Mutating an antibody Fv against a Pantoea cupin domain-containing protein

The target, a cupin domain-containing protein from Pantoea: MKPVLFTAQQQQDLSPWEPIASPLSEPCSMHRAAETEIAQYPGTSMGIWDCTPGIWRRGLMQREYCYFLSGHCFFTPDGGETLEIKAGDSIFFPQQTHGTWDVRETVRKAFFIMGDQPV

The starting Fv, with heavy and light chains each numbered sequentially: VH: QVQLVQSGAEVKKPGSSVKVSCKASGGSFRYYIYSWVRQAPGQGLEWMGSIFLAIDVTNYAQKFQGRVTITADESTSTAYMELSSLRSEDTAVYYCARIQGDGLLHWGQGTLVTVSS VL: DIQMTQSPSSVSASVGDRVTITCRASQGVEDWLNWYQQKPGKAPKLLIYAATNLQSGVPSRFSGSGSGTDFTLTISSLQPEDFATYYCQQIYSGWTFGQGTKVEIK

Predicted complex (target, then binder):
């Protein structure tokens, strides 16, 4: 198996801005990403993701590690207390994490999505 | 186990208002999203709106914007839906439901509101 | 608003039959699609979330498929307790339900 390099230049090749799904505010947050699959580990990927201010619902179906490069947001897991996330923070999402995002300043995060474990 | 217990059936005249309550058990009331869904007799389900106290946001379906007001009282763990300027076509069962995961997982028993002259 | 259209409006079926219900969105909703079951006088019950995921406690004879605009709920072998009305719901934008599909005993 070989290392997979995701270069700074590849990270600049961001998708077009698209509206976030399941918004709870207007104007709706816009998001975009640059992502690379880790073919050696099915379902595993890493990338850069941007999101503009807004409130929306997102389930994180797979285990995910995120490091926030910039911006300011909050995440409220269903029934749990609100977590404040600032530039320089990292967060790990267990499999099947559901909750509500509140993006206050446009965020950029680096993410690592880990492939699902068999149930 | 969460339970959502709604207020009792109501009979209303056209032009009036109704306010339905939904008391939640199970704690963490401010950290869940509560939605209202109605169903006219023999008809399908219609989402009306939702409230999330943790970040003080309410959302309304376009059809009900201006006539529906959704509020909540954290101290009593109770969500409310008020529908104004009632018409006969507002006759329906009104449900509250709590979002968990990607769906409306927990539902109240429903409240029949009948609008008749 | 995103319109959700279900087909058929009703189906008559016997115990043991395979039943297929479709749901079409007026625009793409990715996999942000739920399925609910409702029995007369009862609140709806969540069956399927995110188009294909079986809610905890729902029998494995229920399955969901599709993405984008076209979705299917399948009951592989209909049981007596499955006679009900089924609704799809998109939560991609503006949360809307399909008009429902009634599954009746033949």
């Amino acid at each position: 198996m070989k290392p997979v390099l995701f270069t700074a230049q590849q990270q600049q090749d961001l998708s077009p801005w698209e509206p976030i799904a399941s918004p709870l505010s207007e104007p709706c947050s816009m998001h975009r990403a640059a992502e690379t699959e880790i073919a050696q580990y099915p379902g595993t990927s890493m990338g850069i993701w941007d999101c503009t201010p807004g409130i929306w619902r997102r389930g994180l179906m797979q285990r995910e590690y995120c490091y926030f490069l910039s911006g300011h947001c909050f995440f409220t897991p269903d029934g749990g207390e609100t977590l404040e996330i600032k530039a320089g923070d990292s967060i790990f999402f267990p499999q099947q994490t559901h909750g509500t995002w509140d993006v206050r300043e446009t965020v950029r995060k680096a993410f690592f999505i880990m492939g699902d474990q068999p149930v | 186990q969460v339970q959502l217990v709604q207020s009792g059936a109501e009979v209303k005249k056209p032009g009036s208002s109704v306010k339905v309550s939904c008391k939640a058990s199970g704690g963490s009331f401010r950290y869940y999203i509560y939605s209202w869904v109605r169903q006219a007799p023999g008809q399908g389900l219609e989402w009306m709106g939702s409230i999330f106290l943790a970040i003080d946001v309410t959302n309304y379906a376009q059809k009900f914007q201006g006539r529906v007001t959704i509020t909540a009282d954290e101290s009593t763990s109770t969500a409310y839906m008020e529908l104004s300027s009632l018409r006969s076509e507002d006759t329906a069962v009104y449900y509250c439901a709590r979002i968990q995961g990607d769906g409306l997982l927990h539902w109240g028993q429903g409240t029949l509101v009948t609008v008749s002259s | 608003d995103i319109q959700m259209t279900q087909s058929p409006s009703s189906v008559s079926a016997s115990v043991g039959d395979r039943v297929t219900i479709t749901c079409r969105a007026s625009q793409g909703v990715e996999d942000w699609l739920n399925w609910y079951q409702q029995k007369p006088g009862k609140a709806p019950k969540l069956l399927i979330y995110a188009a294909t995921n079986l809610q905890s406690g729902v029998p494995s004879r229920f399955s969901g498929s599709g993405s984008g605009t076209d979705f299917t709920l399948t009951i592989s072998s209909l049981q007596p307790e499955d006679f009900a009305t089924y609704y799809c719901q998109q939560i991609y934008s503006g949360w809307t339900f399909g008009q429902g599909t009634k599954v009746e005993i033949k």

All structures and binding outcomes here are predictions from a computer model, and none comes from an experiment.

1. What happens when heavy Ile55, in CDR-H2, becomes leucine? I55L is predicted to improve binding. The isoleucine rests against the target's own Ile55, whereas the leucine lies against target Thr100 and Asp102, and nearby heavy Val57 gains a contact with target Leu24. The two side chains are equally large and similarly hydrophobic, so the difference is probably one of shape: leucine branches one carbon farther from the backbone, which may suit this stretch of the target's strands. The mutant becomes the incumbent.

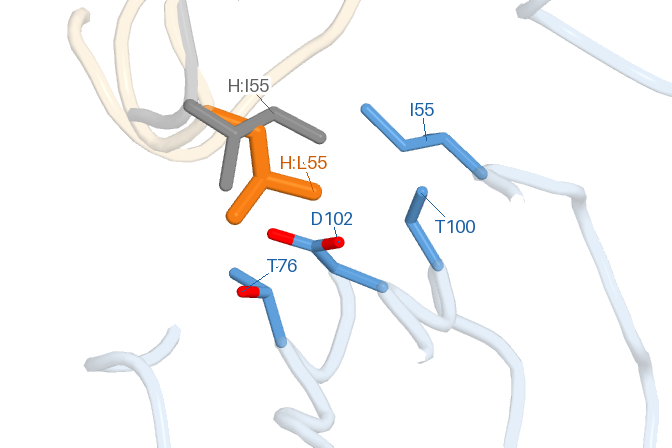
Heavy I55L beside target Ile55, Thr76, Thr100 and Asp102, with the old side chain in gray, the new one in orange and target residues in blue. In every panel, a dashed line is a polar contact in that particular model; the text follows the consensus of the predictions, so the two can differ.

2. How does the same exchange fare in CDR-H3, as heavy I99L? Predicted binding is essentially unchanged. Ile99 only grazes target Arg57, and leucine settles more fully against it. An aliphatic side chain can lie along the carbon stem of an arginine, but the closer contact brings no clear benefit here. The incumbent keeps Ile99.

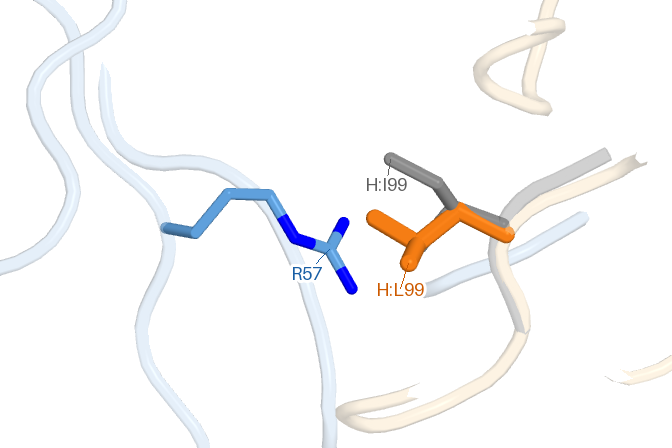
Heavy I99L next to target Arg57.

3. What do heavy S28Q in CDR-H1 and heavy G101E in CDR-H3 do together? The mutant underperforms in silico by a wide margin. In the incumbent, Ser28 touches target Gly79 and hydrogen-bonds to its backbone, while the backbone of Gly101 bonds to target Arg57 and Asp78. The mutant cannot be placed reliably on the target, so its contacts are unknown. Glutamate might be repelled by Asp78, or glutamine might be too long for the space beside Gly79, but the two effects cannot be separated. Neither mutation is kept.

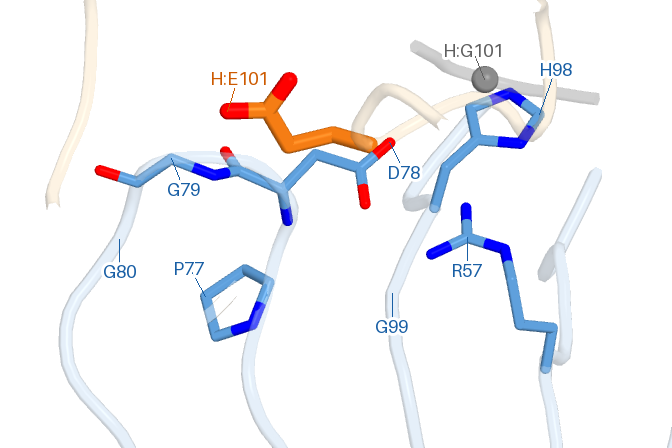
Heavy G101E, with the mutant laid onto the earlier design's pose, among target Arg57, Pro77, Asp78, Gly79, Gly80, His98 and Gly99.

4. What does an aromatic ring do in CDR-H2, with heavy V57F? This mutant is a better predicted binder. Valine touches target Leu24 and Ile55, and phenylalanine holds on to both while extending to Ser25. A broad nonpolar ring plausibly covers this hydrophobic patch more completely. Some contacts disappear: heavy Leu55 leaves target Thr100, heavy Asn59 stops packing against target Leu24, and heavy Asp102 loses its hydrogen bond to target His98. The ring appears to outweigh these losses, and the incumbent now carries I55L and V57F.

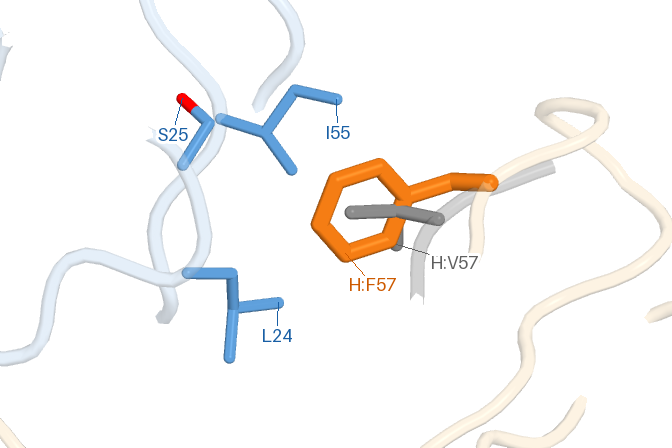
Heavy V57F with target Leu24, Ser25 and Ile55.

5. What follows from the heavy mutation I99R? It is predicted to impair binding. Where isoleucine merely brushes target Arg57, the new arginine presses against it and brings one positive charge close to another. Leucine also made fuller contact there, without penalty, so charge repulsion is the likelier cause. The incumbent stands.

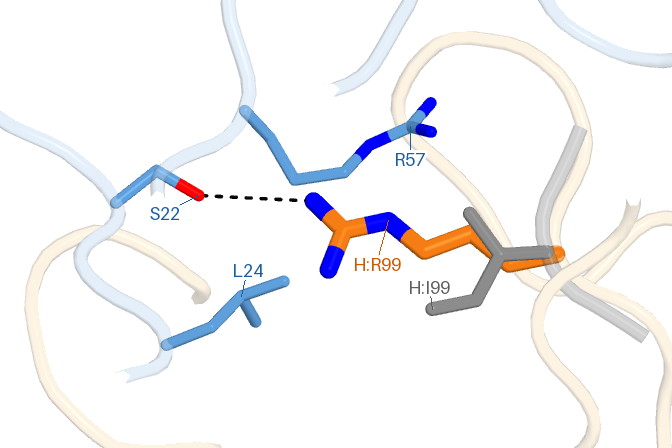
Heavy I99R near target Ser22, Leu24 and Arg57.

6. How does heavy I99L behave now that heavy Phe57 is present? The mutant is about level with the incumbent by the score. As before, leucine turns a glancing contact with target Arg57 into a fuller one, with no evident reward. The position seems to accept either aliphatic isomer, and the incumbent again retains isoleucine.

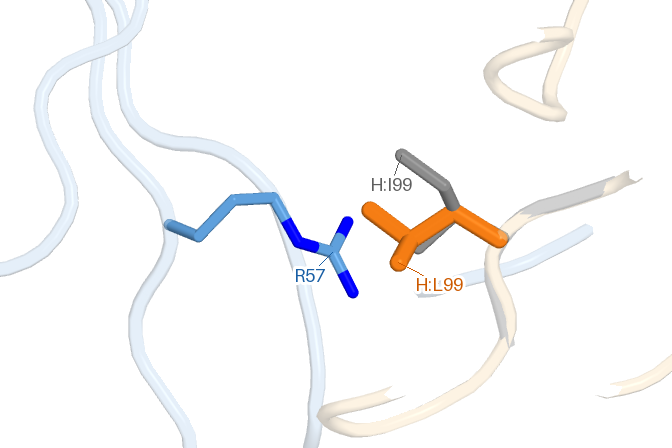
Heavy I99L alongside target Arg57.

7. And if heavy I99L is paired with heavy G101R? The double mutant is predicted to bind more tightly. Leu99 lies against target Arg57. Arg101 keeps the backbone hydrogen bond that glycine made to target Asp78, gives up the one to Arg57, and lays its side chain against target His98. Meanwhile heavy Asp102 forms a salt bridge with target Arg57, and light Trp32, in CDR-L1, gains contacts with target Arg57 and Gly59. Since I99L alone made no difference to this same incumbent, G101R is the likely source of the gain, although it may depend on the leucine. Both mutations pass into the new incumbent.

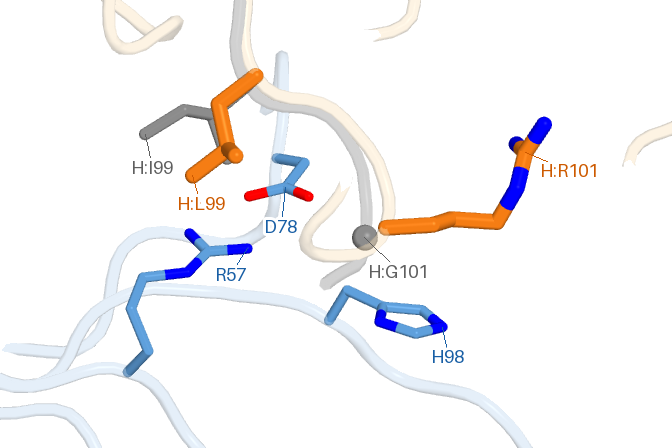
Heavy G101R and I99L with target Arg57, Asp78 and His98.

8. What does a shorter, neutral side chain do at that site, as in heavy R101N? The mutant is inferior by the score. Like arginine, asparagine bonds through its backbone to target Asp78 and touches target His98, so its own contacts do not explain the drop. The visible loss is elsewhere, between light Trp32 and target Gly59. Arginine's length, or its positive charge in the neighborhood of Asp78, may help seat the Fv. Arg101 stays.

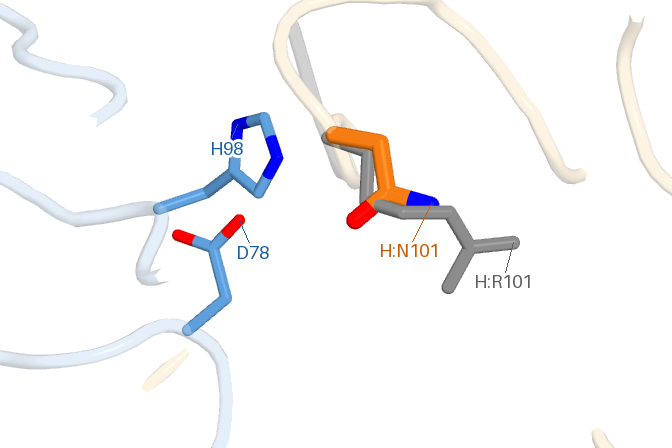
Heavy R101N beside target Asp78 and His98.

9. What comes of removing a hydroxyl with heavy S28A? Predicted binding holds roughly steady. Alanine still touches target Gly79 but cannot make serine's hydrogen bond to that residue's backbone. The bond therefore seems to be worth little, perhaps because water can satisfy the same groups. The incumbent keeps its serine.

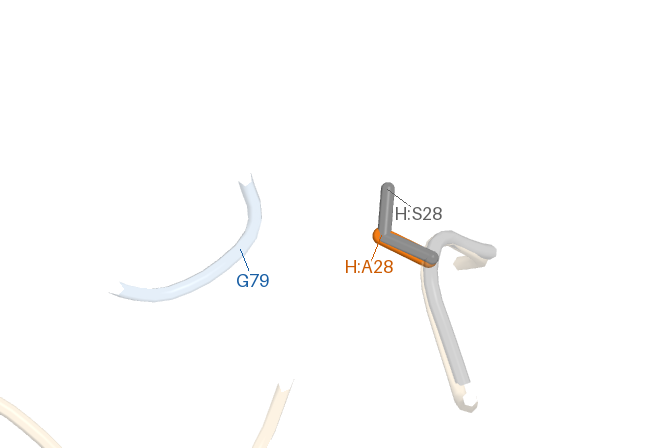
Heavy S28A at target Gly79.

10. What is the effect of heavy A54Y, in CDR-H2? The mutant is a far poorer predicted binder. Alanine makes only marginal contact with target Thr76 and Thr82, and with tyrosine the model finds no dependable arrangement of the complex. The ring may collide with the target or distort its own loop, though without a trustworthy structure this is conjecture. A faint contact need not mean there is room to fill. Ala54 is retained.

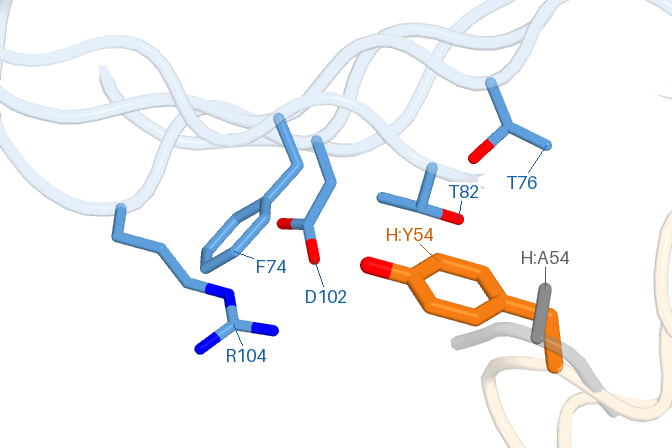
Heavy A54Y near target Phe74, Thr76, Thr82, Asp102 and Arg104.

11. How do heavy Y31G in CDR-H1 and heavy D102N in CDR-H3 fare in combination? The mutant is predicted to bind more weakly. Tyr31 spreads over target Thr76, Gly79, Gly80 and Glu81, whereas glycine preserves only the backbone-to-backbone hydrogen bond with Gly79. Asn102, lacking aspartate's charge, reduces the salt bridge with target Arg57 to a hydrogen bond. Heavy Ser28 also loses its bond to target Gly79, and light Trp32 its contact with target Gly59. Either the missing ring or the missing charge could be responsible, and both mutations are dropped.

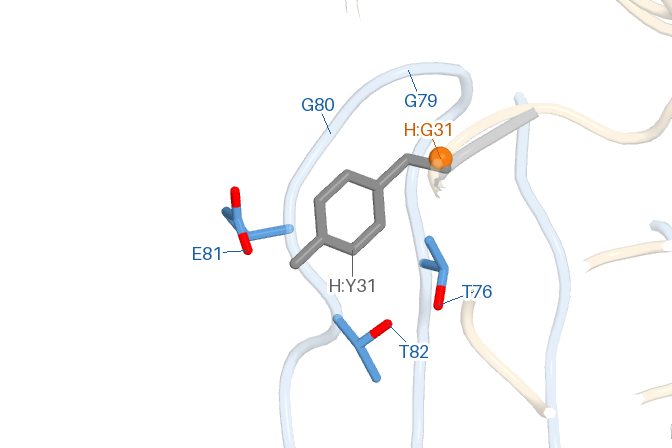
Heavy Y31G with target Thr76, Gly79, Gly80, Glu81 and Thr82.

12. What if heavy Y31G is instead accompanied by heavy Q100E, in CDR-H3? This pair underperforms in silico. Gly31 again retains the backbone bond to target Gly79 and loses the ring's packing. Glu100, like the glutamine before it, hardly reaches target Asp78. Heavy Ser28 loses its hydrogen bond to target Gly79, and light Trp32 comes away from target Arg58 and Gly59. The glycine shared with the previous mutant casts suspicion on the loss of tyrosine, but an added negative charge near Asp78 could contribute. The incumbent is unchanged.

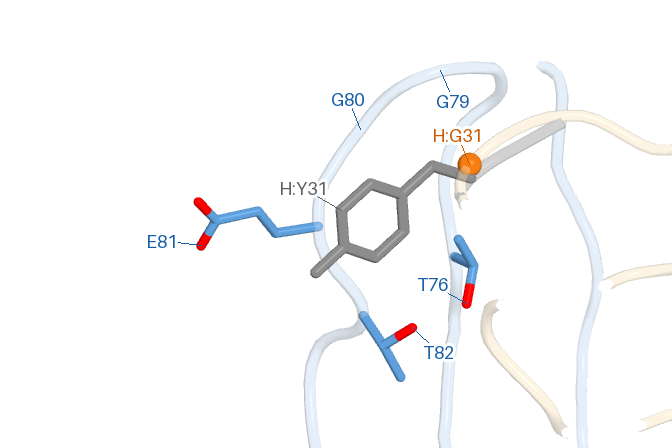
Heavy Y31G, from the pairing with Q100E, near target Thr76, Gly79, Gly80, Glu81 and Thr82.

13. What does a different ring do there, with heavy Y31H? It is predicted to impair binding severely. Histidine keeps the backbone bond to target Gly79 and still lies over Gly79, Gly80 and Glu81, but it no longer reaches Thr76, and light Trp32 loses target Gly59. Tyrosine's longer, less polar side chain may fit this surface better. Yet the glycine mutants shed more contacts and suffer less, so the contacts do not account for the size of this drop. Tyr31 remains.

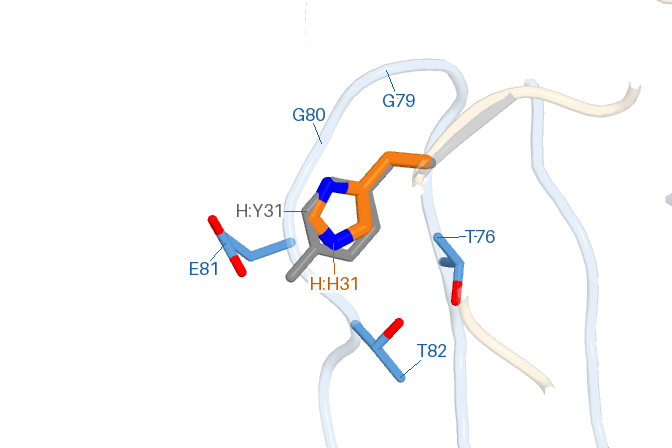
Heavy Y31H against target Thr76, Gly79, Gly80, Glu81 and Thr82.

14. How does heavy R101Y compare with the incumbent? It is a poorer predicted binder. Tyrosine touches target His98 as arginine does, but the backbone hydrogen bond to target Asp78 is gone, and light Trp32 parts from target Arg57, Arg58 and Gly59. A rigid ring may shift CDR-H3 enough to unsettle the neighboring light chain. Together with the asparagine result, this suggests that touching His98 is not sufficient and that arginine's charge or flexible reach matters. The mutation is discarded.

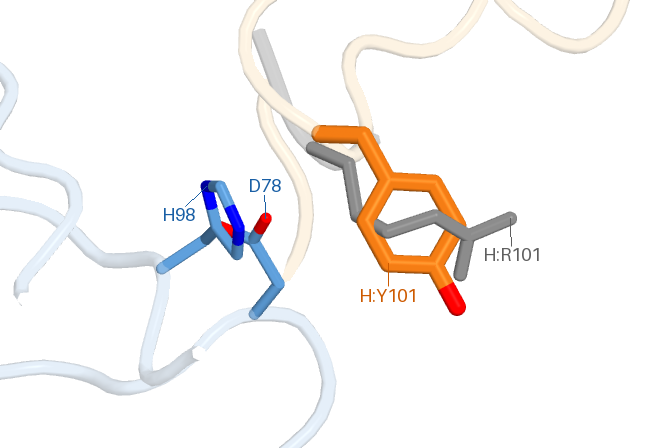
Heavy R101Y next to target Asp78 and His98.

The best design overall is the seventh mutant, carrying heavy I55L, V57F, I99L and G101R. It is predicted to bind far more tightly than the starting Fv, and its interface is modelled with confidence.

Its sequence: VH: QVQLVQSGAEVKKPGSSVKVSCKASGGSFRYYIYSWVRQAPGQGLEWMGSIFLALDFTNYAQKFQGRVTITADESTSTAYMELSSLRSEDTAVYYCARLQRDGLLHWGQGTLVTVSS VL: DIQMTQSPSSVSASVGDRVTITCRASQGVEDWLNWYQQKPGKAPKLLIYAATNLQSGVPSRFSGSGSGTDFTLTISSLQPEDFATYYCQQIYSGWTFGQGTKVEIK

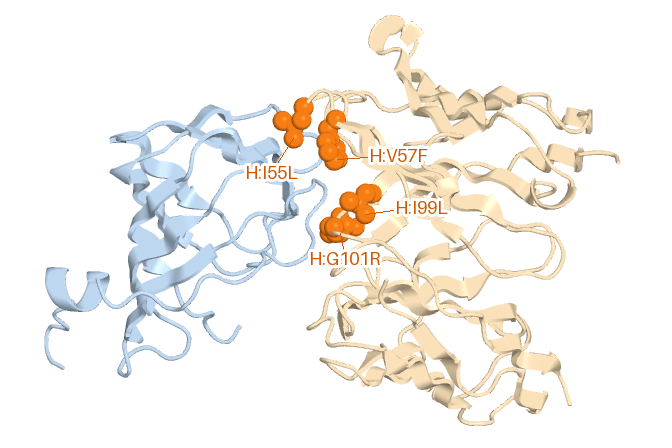
The whole final complex, with the target in pale blue, the binder in pale orange and the side chains that differ from the start as orange spheres.

What, then, does this target want from a binder? Along the target's surface from Thr76 to Glu81, the predictions favor tyrosine at heavy position 31, flanked by heavy Tyr32 and Phe52, with backbone hydrogen bonds to target Asp78 and Gly79. They favor nonpolar side chains in CDR-H2: leucine at heavy 55, beside target Asp102, and phenylalanine at heavy 57, over target Leu24, Ser25 and Ile55. In CDR-H3 they favor arginine at heavy 101, against target His98, and an uncharged aliphatic residue at heavy 99. Heavy Asp102 supplies a salt bridge to target Arg57, although its worth is not tested alone.

Light Trp32, Ile91, Tyr92 and Trp95 hold the target loop from Ala21 to Leu24, with Trp32 also spanning Arg57 to Gly59. They are never mutated, so their importance is inferred from contacts only. Heavy position 28 tolerates serine or alanine. The predictions argue against a positive charge at heavy 99, a bulky ring at heavy 54, histidine and probably glycine at heavy 31, and asparagine or tyrosine at heavy 101, as well as the combination of heavy Gln28 and Glu101.